# Substitutions in a minibinder against a Paracoccaceae HD domain-containing protein

The target is an HD domain-containing protein from Paracoccaceae.

Target sequence: MVASDQIGQAFAMAFSHHAGQMDKLGEPYVAHLVRVASGVETAAQQIVALLHDIVEDSNCTLDALRAIFDETIVDAVDAMTKRPAEDYDIYLCRVHSNAIAQAVKLADIADNTSPRRVAGLDPETQVRLTAKYKHAVRFLNEKETGLC

Starting minibinder sequence: SEEARRTLRRTERVDEATKSLARAFRALALAASGLSDSDDGDDGDDISKRRKFTPASALSPATTRYFRRELSSLFFAHLALSQRFRQLQREERQ

A model of the two together, with the target as the first chain:
């Protein structure tokens, strides 16, 4: 199976599981996935970008992903899936340790912090999310994290 | 310069493909009008999400298949343009 066929499969899965989901601005969530996929370079990164919230936001399981994608893809999606009540820095450590997850998370943050999208949020949410994402970008760009 | 004009035209094509995708996704949202828009979920930290997931179960299977095909086609076109744009930028720096 060629890489473009697998990207198409990832899109079909993401569409099926996210089609009715909207972002905080009332725009379709699937559009965010497309923008993140367009912000990364490799096929593996593009597949993971499309799938990065599918386990967190839907009834899709990692086992369902394993039926279609190899462990490289599944491990990256797993890395990006935040666990319930998980400390954010522990989550960032897991993402940092997986090169595909790291690249996808940086592209995810870039879309979440685009000026148009941030400007559409209330000021309190803007401040909180800006600080969170600034911390995350610094963390992920460190060559070595002392907390990991 | 000719290189600058070429880069501008490529950027414009990626922007147009992005707008076409946004319009197609907006049309999907309109076709699904009547689905719950209630936001009674978690106050999470992700700008890209409302906390509640509203499934597309209100759409007929035929309508869902149609939108999936159209959006997939636009997605692949957008991806190819974005990759060509990044490739050309790398070549210009050599």
């Amino acid at each position: 199976m060629v890489a473009s066929d697998q990207i198409g499969q990832a899109f079909a899965m993401a569409f099926s599981h996210h089609a009715g989901q909207m972002d905080k601005l009332g725009e379709p969530y699937v559009a965010h996935l497309v923008r993140v996929a367009s912000g990364v370079e490799t096929a593996a990164q593009q597949i993971v970008a499309l799938l990065h919230d599918i386990v967190e936001d839907s009834n899709c399981t990692l086992d369902a992903l394993r039926a279609i994608f190899d462990e490289t893809i599944v491990d990256a999606v797993d890395a990006m899936t935040k666990r319930p009540a998980e400390d954010y820095d522990i989550y960032l450590c897991r993402v940092h340790s997986n090169a595909i997850a790291q690249a996808v998370k940086l592209a995810d943050i870039a879309d979440n912090t685009s000026p148009r999208r941030v400007a559409g949020l209330d000021p309190e949410t803007q401040v909180r999310l800006t600080a969170k994402y600034k911390h995350a970008v610094r963390f992920l760009n460190e060559k070595e994290t002392g907390l990991c | 310069s000719e290189e600058a004009r070429r880069t501008l035209r490529r950027t414009e094509r990626v922007d147009e493909a992005t707008k076409s995708l946004a319009r197609a996704f907006r049309a999907l949202a309109l076709a699904a009008s009547g689905l719950s828009d209630s936001d009674d979920g978690d106050d999470g930290d992700d700008i890209s999400k409302r906390r509640k997931f509203t499934p597309a179960s209100a759409l007929s299977p035929a309508t869902t298949r149609y939108f999936r095909r159209e959006l997939s086609s636009l997605f692949f076109a957008h991806l190819a343009l974005s990759q060509r744009f990044r490739q050309l930028q790398r070549e210009e720096r050599q």

All structures here are predictions, and every binding outcome is inferred from them rather than measured.

## 1. F53V/R86E

Predicted affinity is lower for F53V/R86E than for the starting design. The binder's loop residue F53 originally rests against target H17, H18 and Q21, while R86, in helix 3, hydrogen-bonds to the backbone of target S38 and V40. Valine offers less packing surface and glutamate cannot donate those bonds, so either could be responsible, although the candidate cannot be placed reliably on the target.

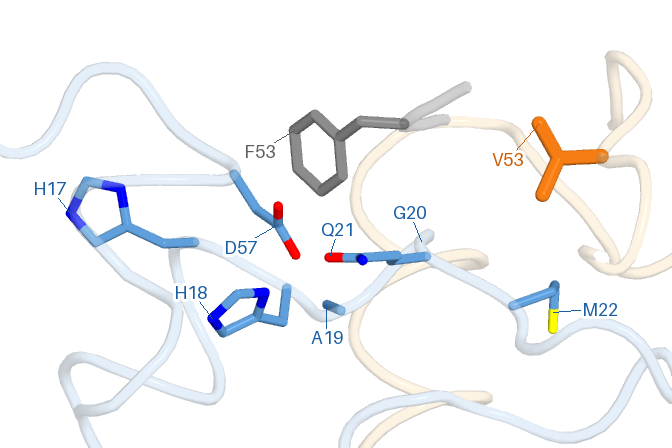
F53V overlaid on the earlier pose, with the old side chain gray, the new one orange, and target residues including H17, H18 and Q21 blue. Each close-up shows one of several predicted models, with close polar atoms joined by dashes; the text counts only contacts that most of the models share.

## 2. R86A

With R86A alone, computed binding goes down. Alanine has no side-chain donor for the backbone of target S38 and V40. No dependable pose emerges, but the result suggests that arginine's reach and hydrogen bonds help secure this end of helix 3.

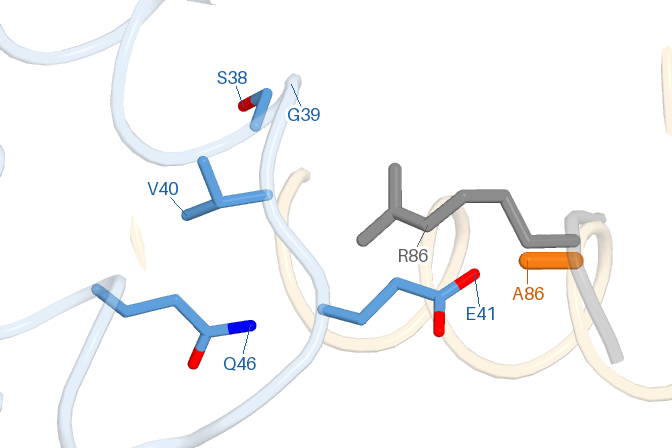
R86A beside target S38, V40 and E41.

## 3. D46Q/S82E

The D46Q/S82E candidate has lower predicted affinity. In the binder's loop, D46 hydrogen-bonds to target N112 but lies near the like charges of target D53 and D108; in helix 3, S82 only grazes target S38. Glutamine should ease the repulsion, so either aspartate is useful despite it or the larger, charged E82 outweighs the relief. The modelled placement is too uncertain to decide.

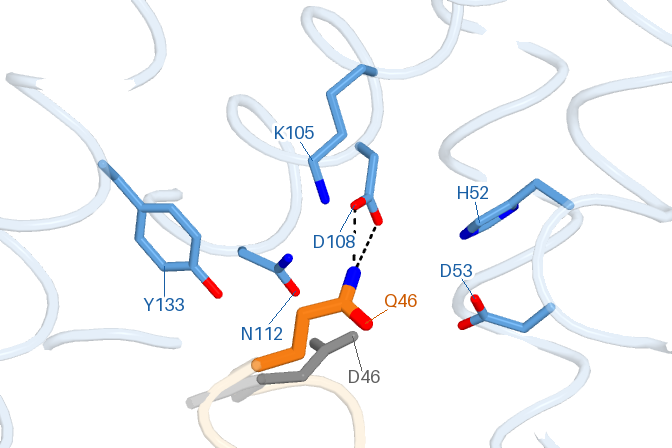
D46Q among target D53, D108 and N112.

## 4. L79V

Computed binding goes down when L79V is introduced into helix 3. The leucine lies against target I7 and Q46. Valine is shorter and less favorable in a helix, either of which might matter, though its own contacts cannot be assigned with confidence.

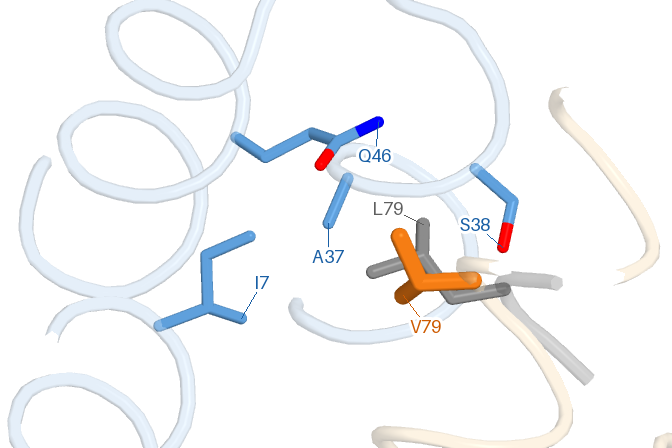
L79V near target I7 and Q46.

## 5. D46L/L79M

Combining D46L/L79M lowers predicted affinity. Leucine cannot reproduce the side-chain hydrogen bond from binder D46 to target N112, and it brings a nonpolar group into a charged region. Methionine is more flexible than the leucine that meets target I7 and Q46. Both are plausible costs, but there is no trustworthy pose in which to examine them.

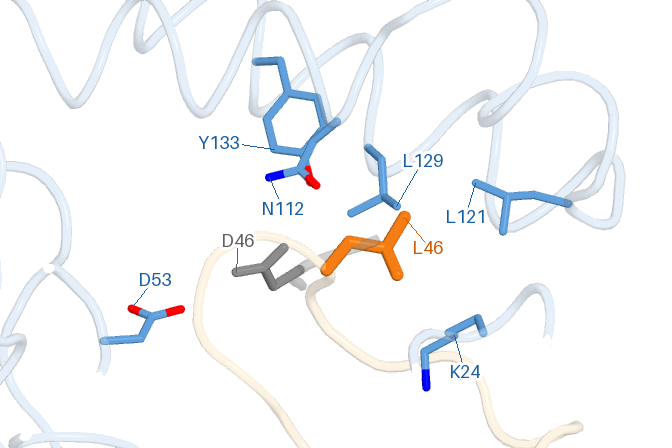
D46L with target K24, D53 and N112.

## 6. A29D/L71D

For A29D/L71D, computed binding goes down. Binder A29, in helix 1, only brushes target M22 and P28, whereas L71, in helix 3, sits against target F11 and F15. Burying a carboxylate against these rings seems the likelier penalty, but neither substitution is tested alone and the candidate's position is unresolved.

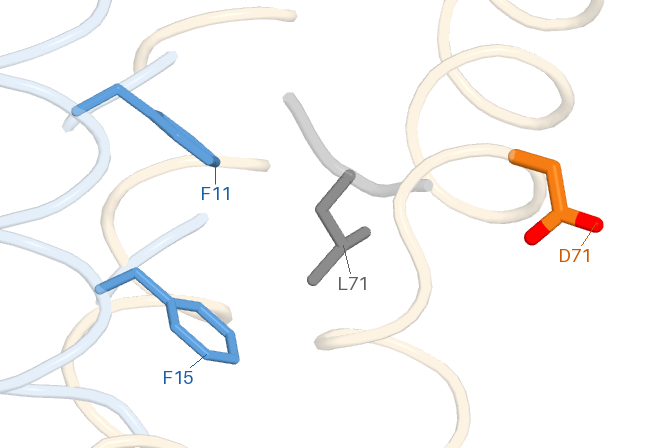
L71D superimposed on the earlier pose, with target F11 and F15.

## 7. F75E

Predicted affinity is lower with F75E. From helix 3, the phenylalanine reaches into a hydrophobic patch formed by target I7, F11, V34, A37 and L50. Glutamate would have to shed water there without a compensating partner, which may explain why no convincing complex is predicted. The starting design remains the current lead.

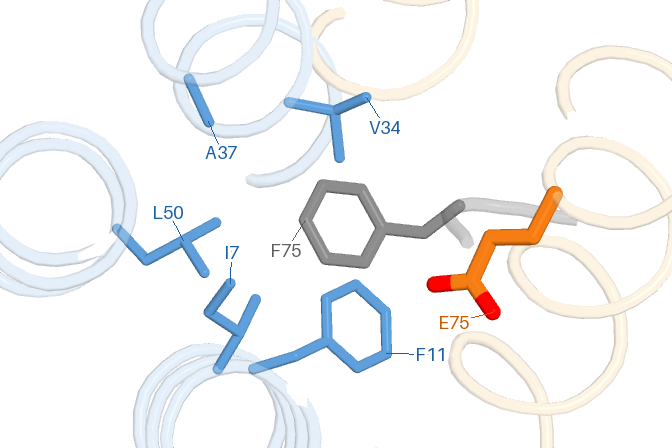
F75E laid onto the earlier pose, among target I7, F11, V34, A37 and L50.

## 8. L71Y

Computed binding goes up sharply with L71Y, and this candidate becomes the current lead. Tyrosine keeps the contacts with target F11 and F15 and also reaches V30, plausibly because its ring covers more of this nonpolar surface.

The contacts of helix 1 change too. Binder D15 gains a salt bridge to target R35, and binder T18 and K19 meet target A31 and P28, respectively, while binder F25 leaves target P28, V30 and A31. The benefit may therefore come partly from this rearrangement.

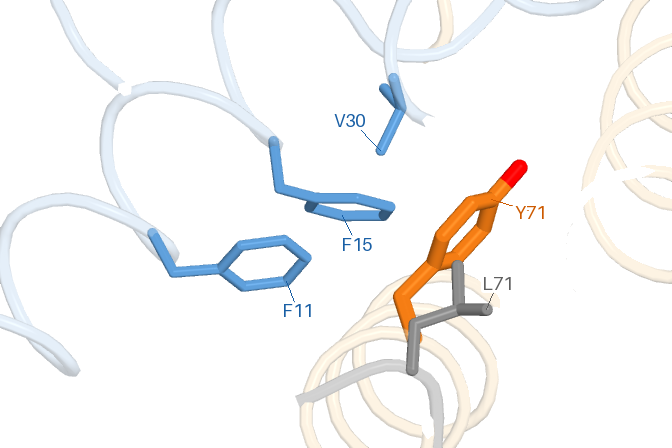
L71Y beside target F11, F15 and V30.

## 9. D46S/L79F

Against the current lead, D46S/L79F has much lower predicted affinity. Binder position 46 loses its hydrogen bond to target N112 and shows a backbone hydrogen bond with target K24. F79 touches target Q46 as leucine did, but nearby binder S82 parts from target S38, and binder R86 loses its bond to target V40 and its packing against E41. The bulkier ring may unseat this end of helix 3, though its effect is not isolated.

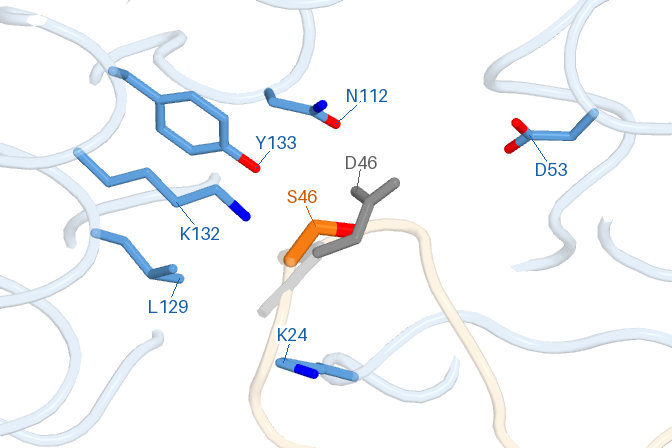
D46S with target K24, D53 and N112.

## 10. F67Q

F67Q sends computed binding down steeply. In the current lead, this helix 3 residue makes only glancing contact with target F15, and the candidate has no reliable pose. The contacts do not explain so large a loss.

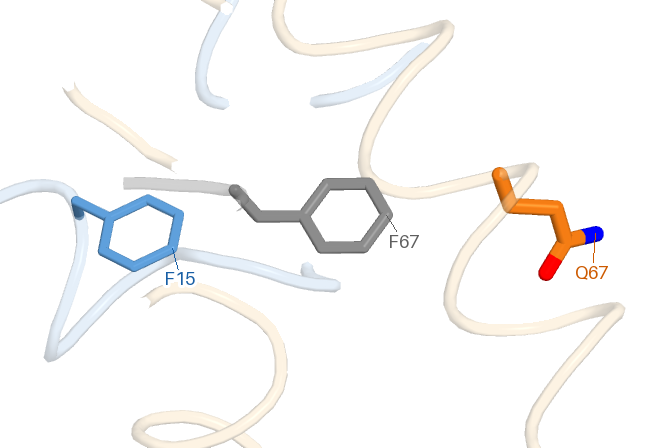
F67Q overlaid on the earlier pose, next to target F15.

## 11. F75I/R86L

Predicted affinity is far lower for F75I/R86L. Isoleucine still meets target F11 and V34 but no longer reaches I7, A37 or L50, suggesting that this patch needs size as well as hydrophobicity. Leucine gives up arginine's hydrogen bonds to target S38 and V40 and its salt bridge with E41. Both sites lose contacts together, so their shares of the decline are unknown.

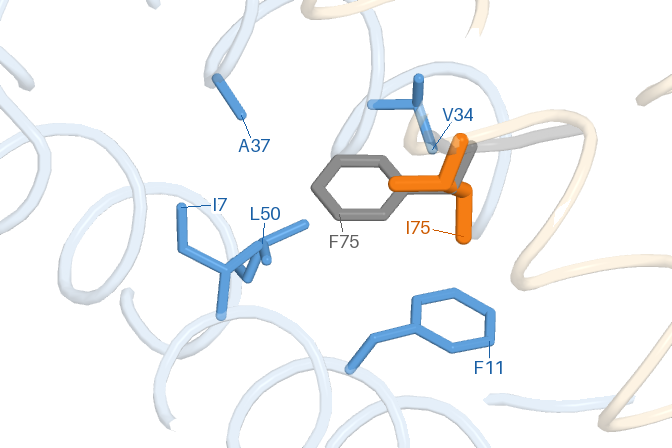
F75I among target I7, F11, V34, A37 and L50.

## 12. F75P

With F75P, computed binding goes down markedly. Proline removes the ring that occupies the target's hydrophobic patch and, lacking a backbone amide hydrogen, may also distort helix 3. The prediction does not settle on a bound arrangement.

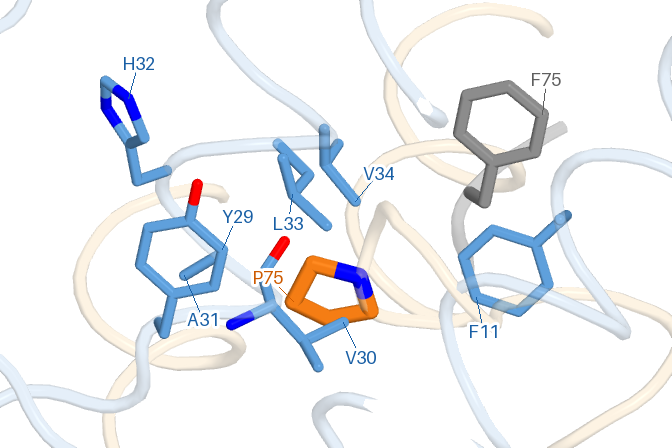
F75P placed on the earlier pose, with target residues including F11, V30 and V34.

## 13. K49H/L79F

The K49H/L79F candidate shows much lower predicted affinity. The binder's loop residue K49 forms salt bridges with target D53, E56 and D57, whereas histidine merely skims target D23 and K24. F79 keeps its contact with target Q46, but binder R86 again loses packing against target E41. Since L79F also appears in candidate 9, the decline cannot simply be assigned to the missing salt bridges.

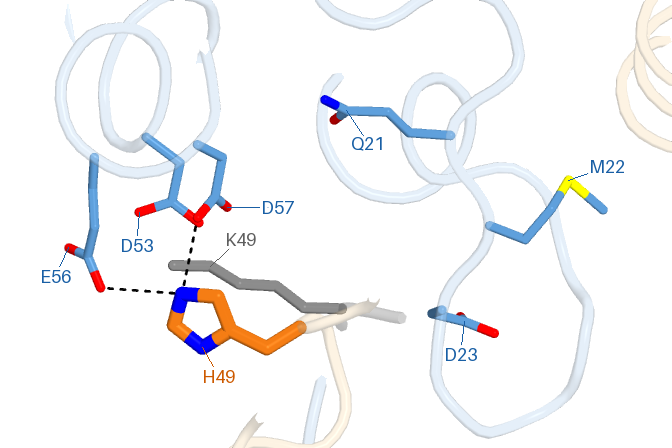
K49H near target D23, D53, E56 and D57.

## 14. K49P/S72Q

Computed binding goes up with K49P/S72Q, and both substitutions join L71Y in the current lead. Proline trades the salt bridges for packing against target Q21, Y29 and D57, and may stiffen the loop; a positive charge is evidently dispensable here. In helix 3, Q72 touches target F11 as serine did.

Elsewhere, binder T64 and F67 settle against target F15, and binder R68 against target A12. Binder D42 loses its salt bridge to target K24, and binder S48 separates from target H32. Neither substitution can be credited alone.

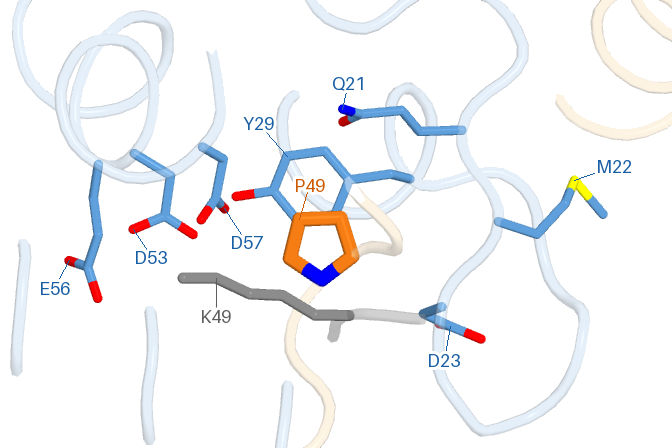
K49P with target Q21, Y29, D53 and D57.

## 15. K19A/Y71L

Predicted affinity is higher for K19A/Y71L, which becomes the current lead. In helix 1, K19 pairs with target E27 and lies against P28 and A31, but it also approaches the positive charge of target R116. Alanine retains only the P28 contact, and relief from repulsion may offset the lost salt bridge. Binder R26, S48 and K52 gain contacts with target G20, D53 and N59, respectively.

The restored L71 keeps target F11 and F15 but gives up V30. Tyrosine is thus not essential in this background, although the paired change leaves open whether the reversion itself helps or costs.

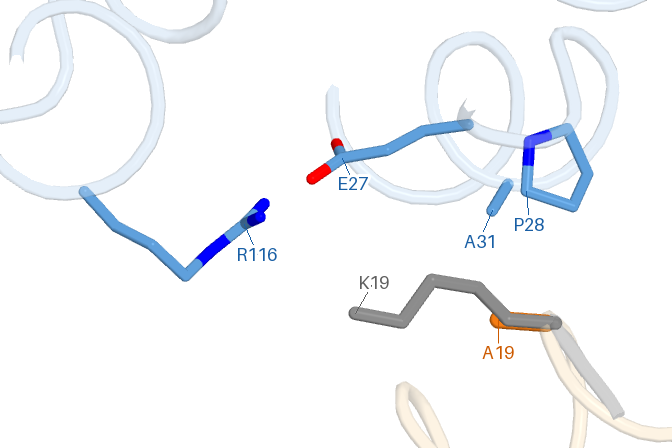
K19A beside target E27, P28, A31 and R116.

## The final design and what the target favors

Candidate 15 is the best design overall, with far higher predicted affinity than the start. It carries K19A/K49P/S72Q, position 71 having returned to leucine.

Final sequence: SEEARRTLRRTERVDEATASLARAFRALALAASGLSDSDDGDDGDDISPRRKFTPASALSPATTRYFRRELQSLFFAHLALSQRFRQLQREERQ

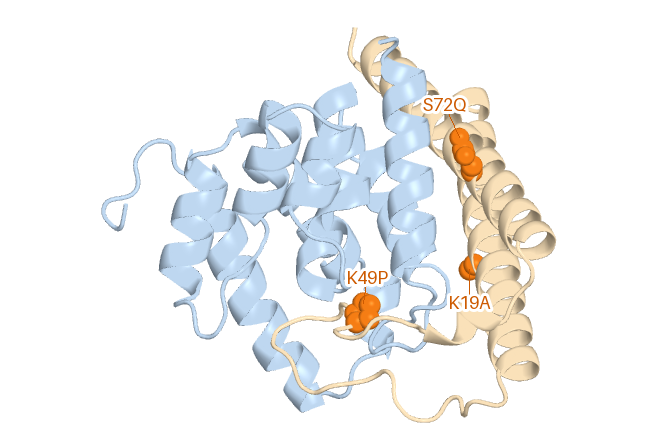
The whole final complex, with the target pale blue, the binder pale orange, and side chains that differ from the start as orange spheres.

The predictions favor a nonpolar face on binder helix 3. Phenylalanine at 75 spans the patch around target F11 and V34, while leucine or tyrosine at 71 covers target F11 and F15. F67 is preferred to glutamine despite its modest contact, and every candidate that replaces L79 fares worse. Further along, the models favor arginine at 86, which can both donate hydrogen bonds to the target backbone and pair with target E41.

Outside this helix, the evidence comes from paired substitutions and is less certain. The favored binder retains D46 and F53 in the loop, with proline at 49 alongside Q72, and a small, neutral alanine at 19. The predictions argue against placing acidic groups on the hydrophobic face, putting proline at 75 or shortening the side chains at 75, 79 and 86, whereas the salt bridges from binder positions 19 and 49 can be given up.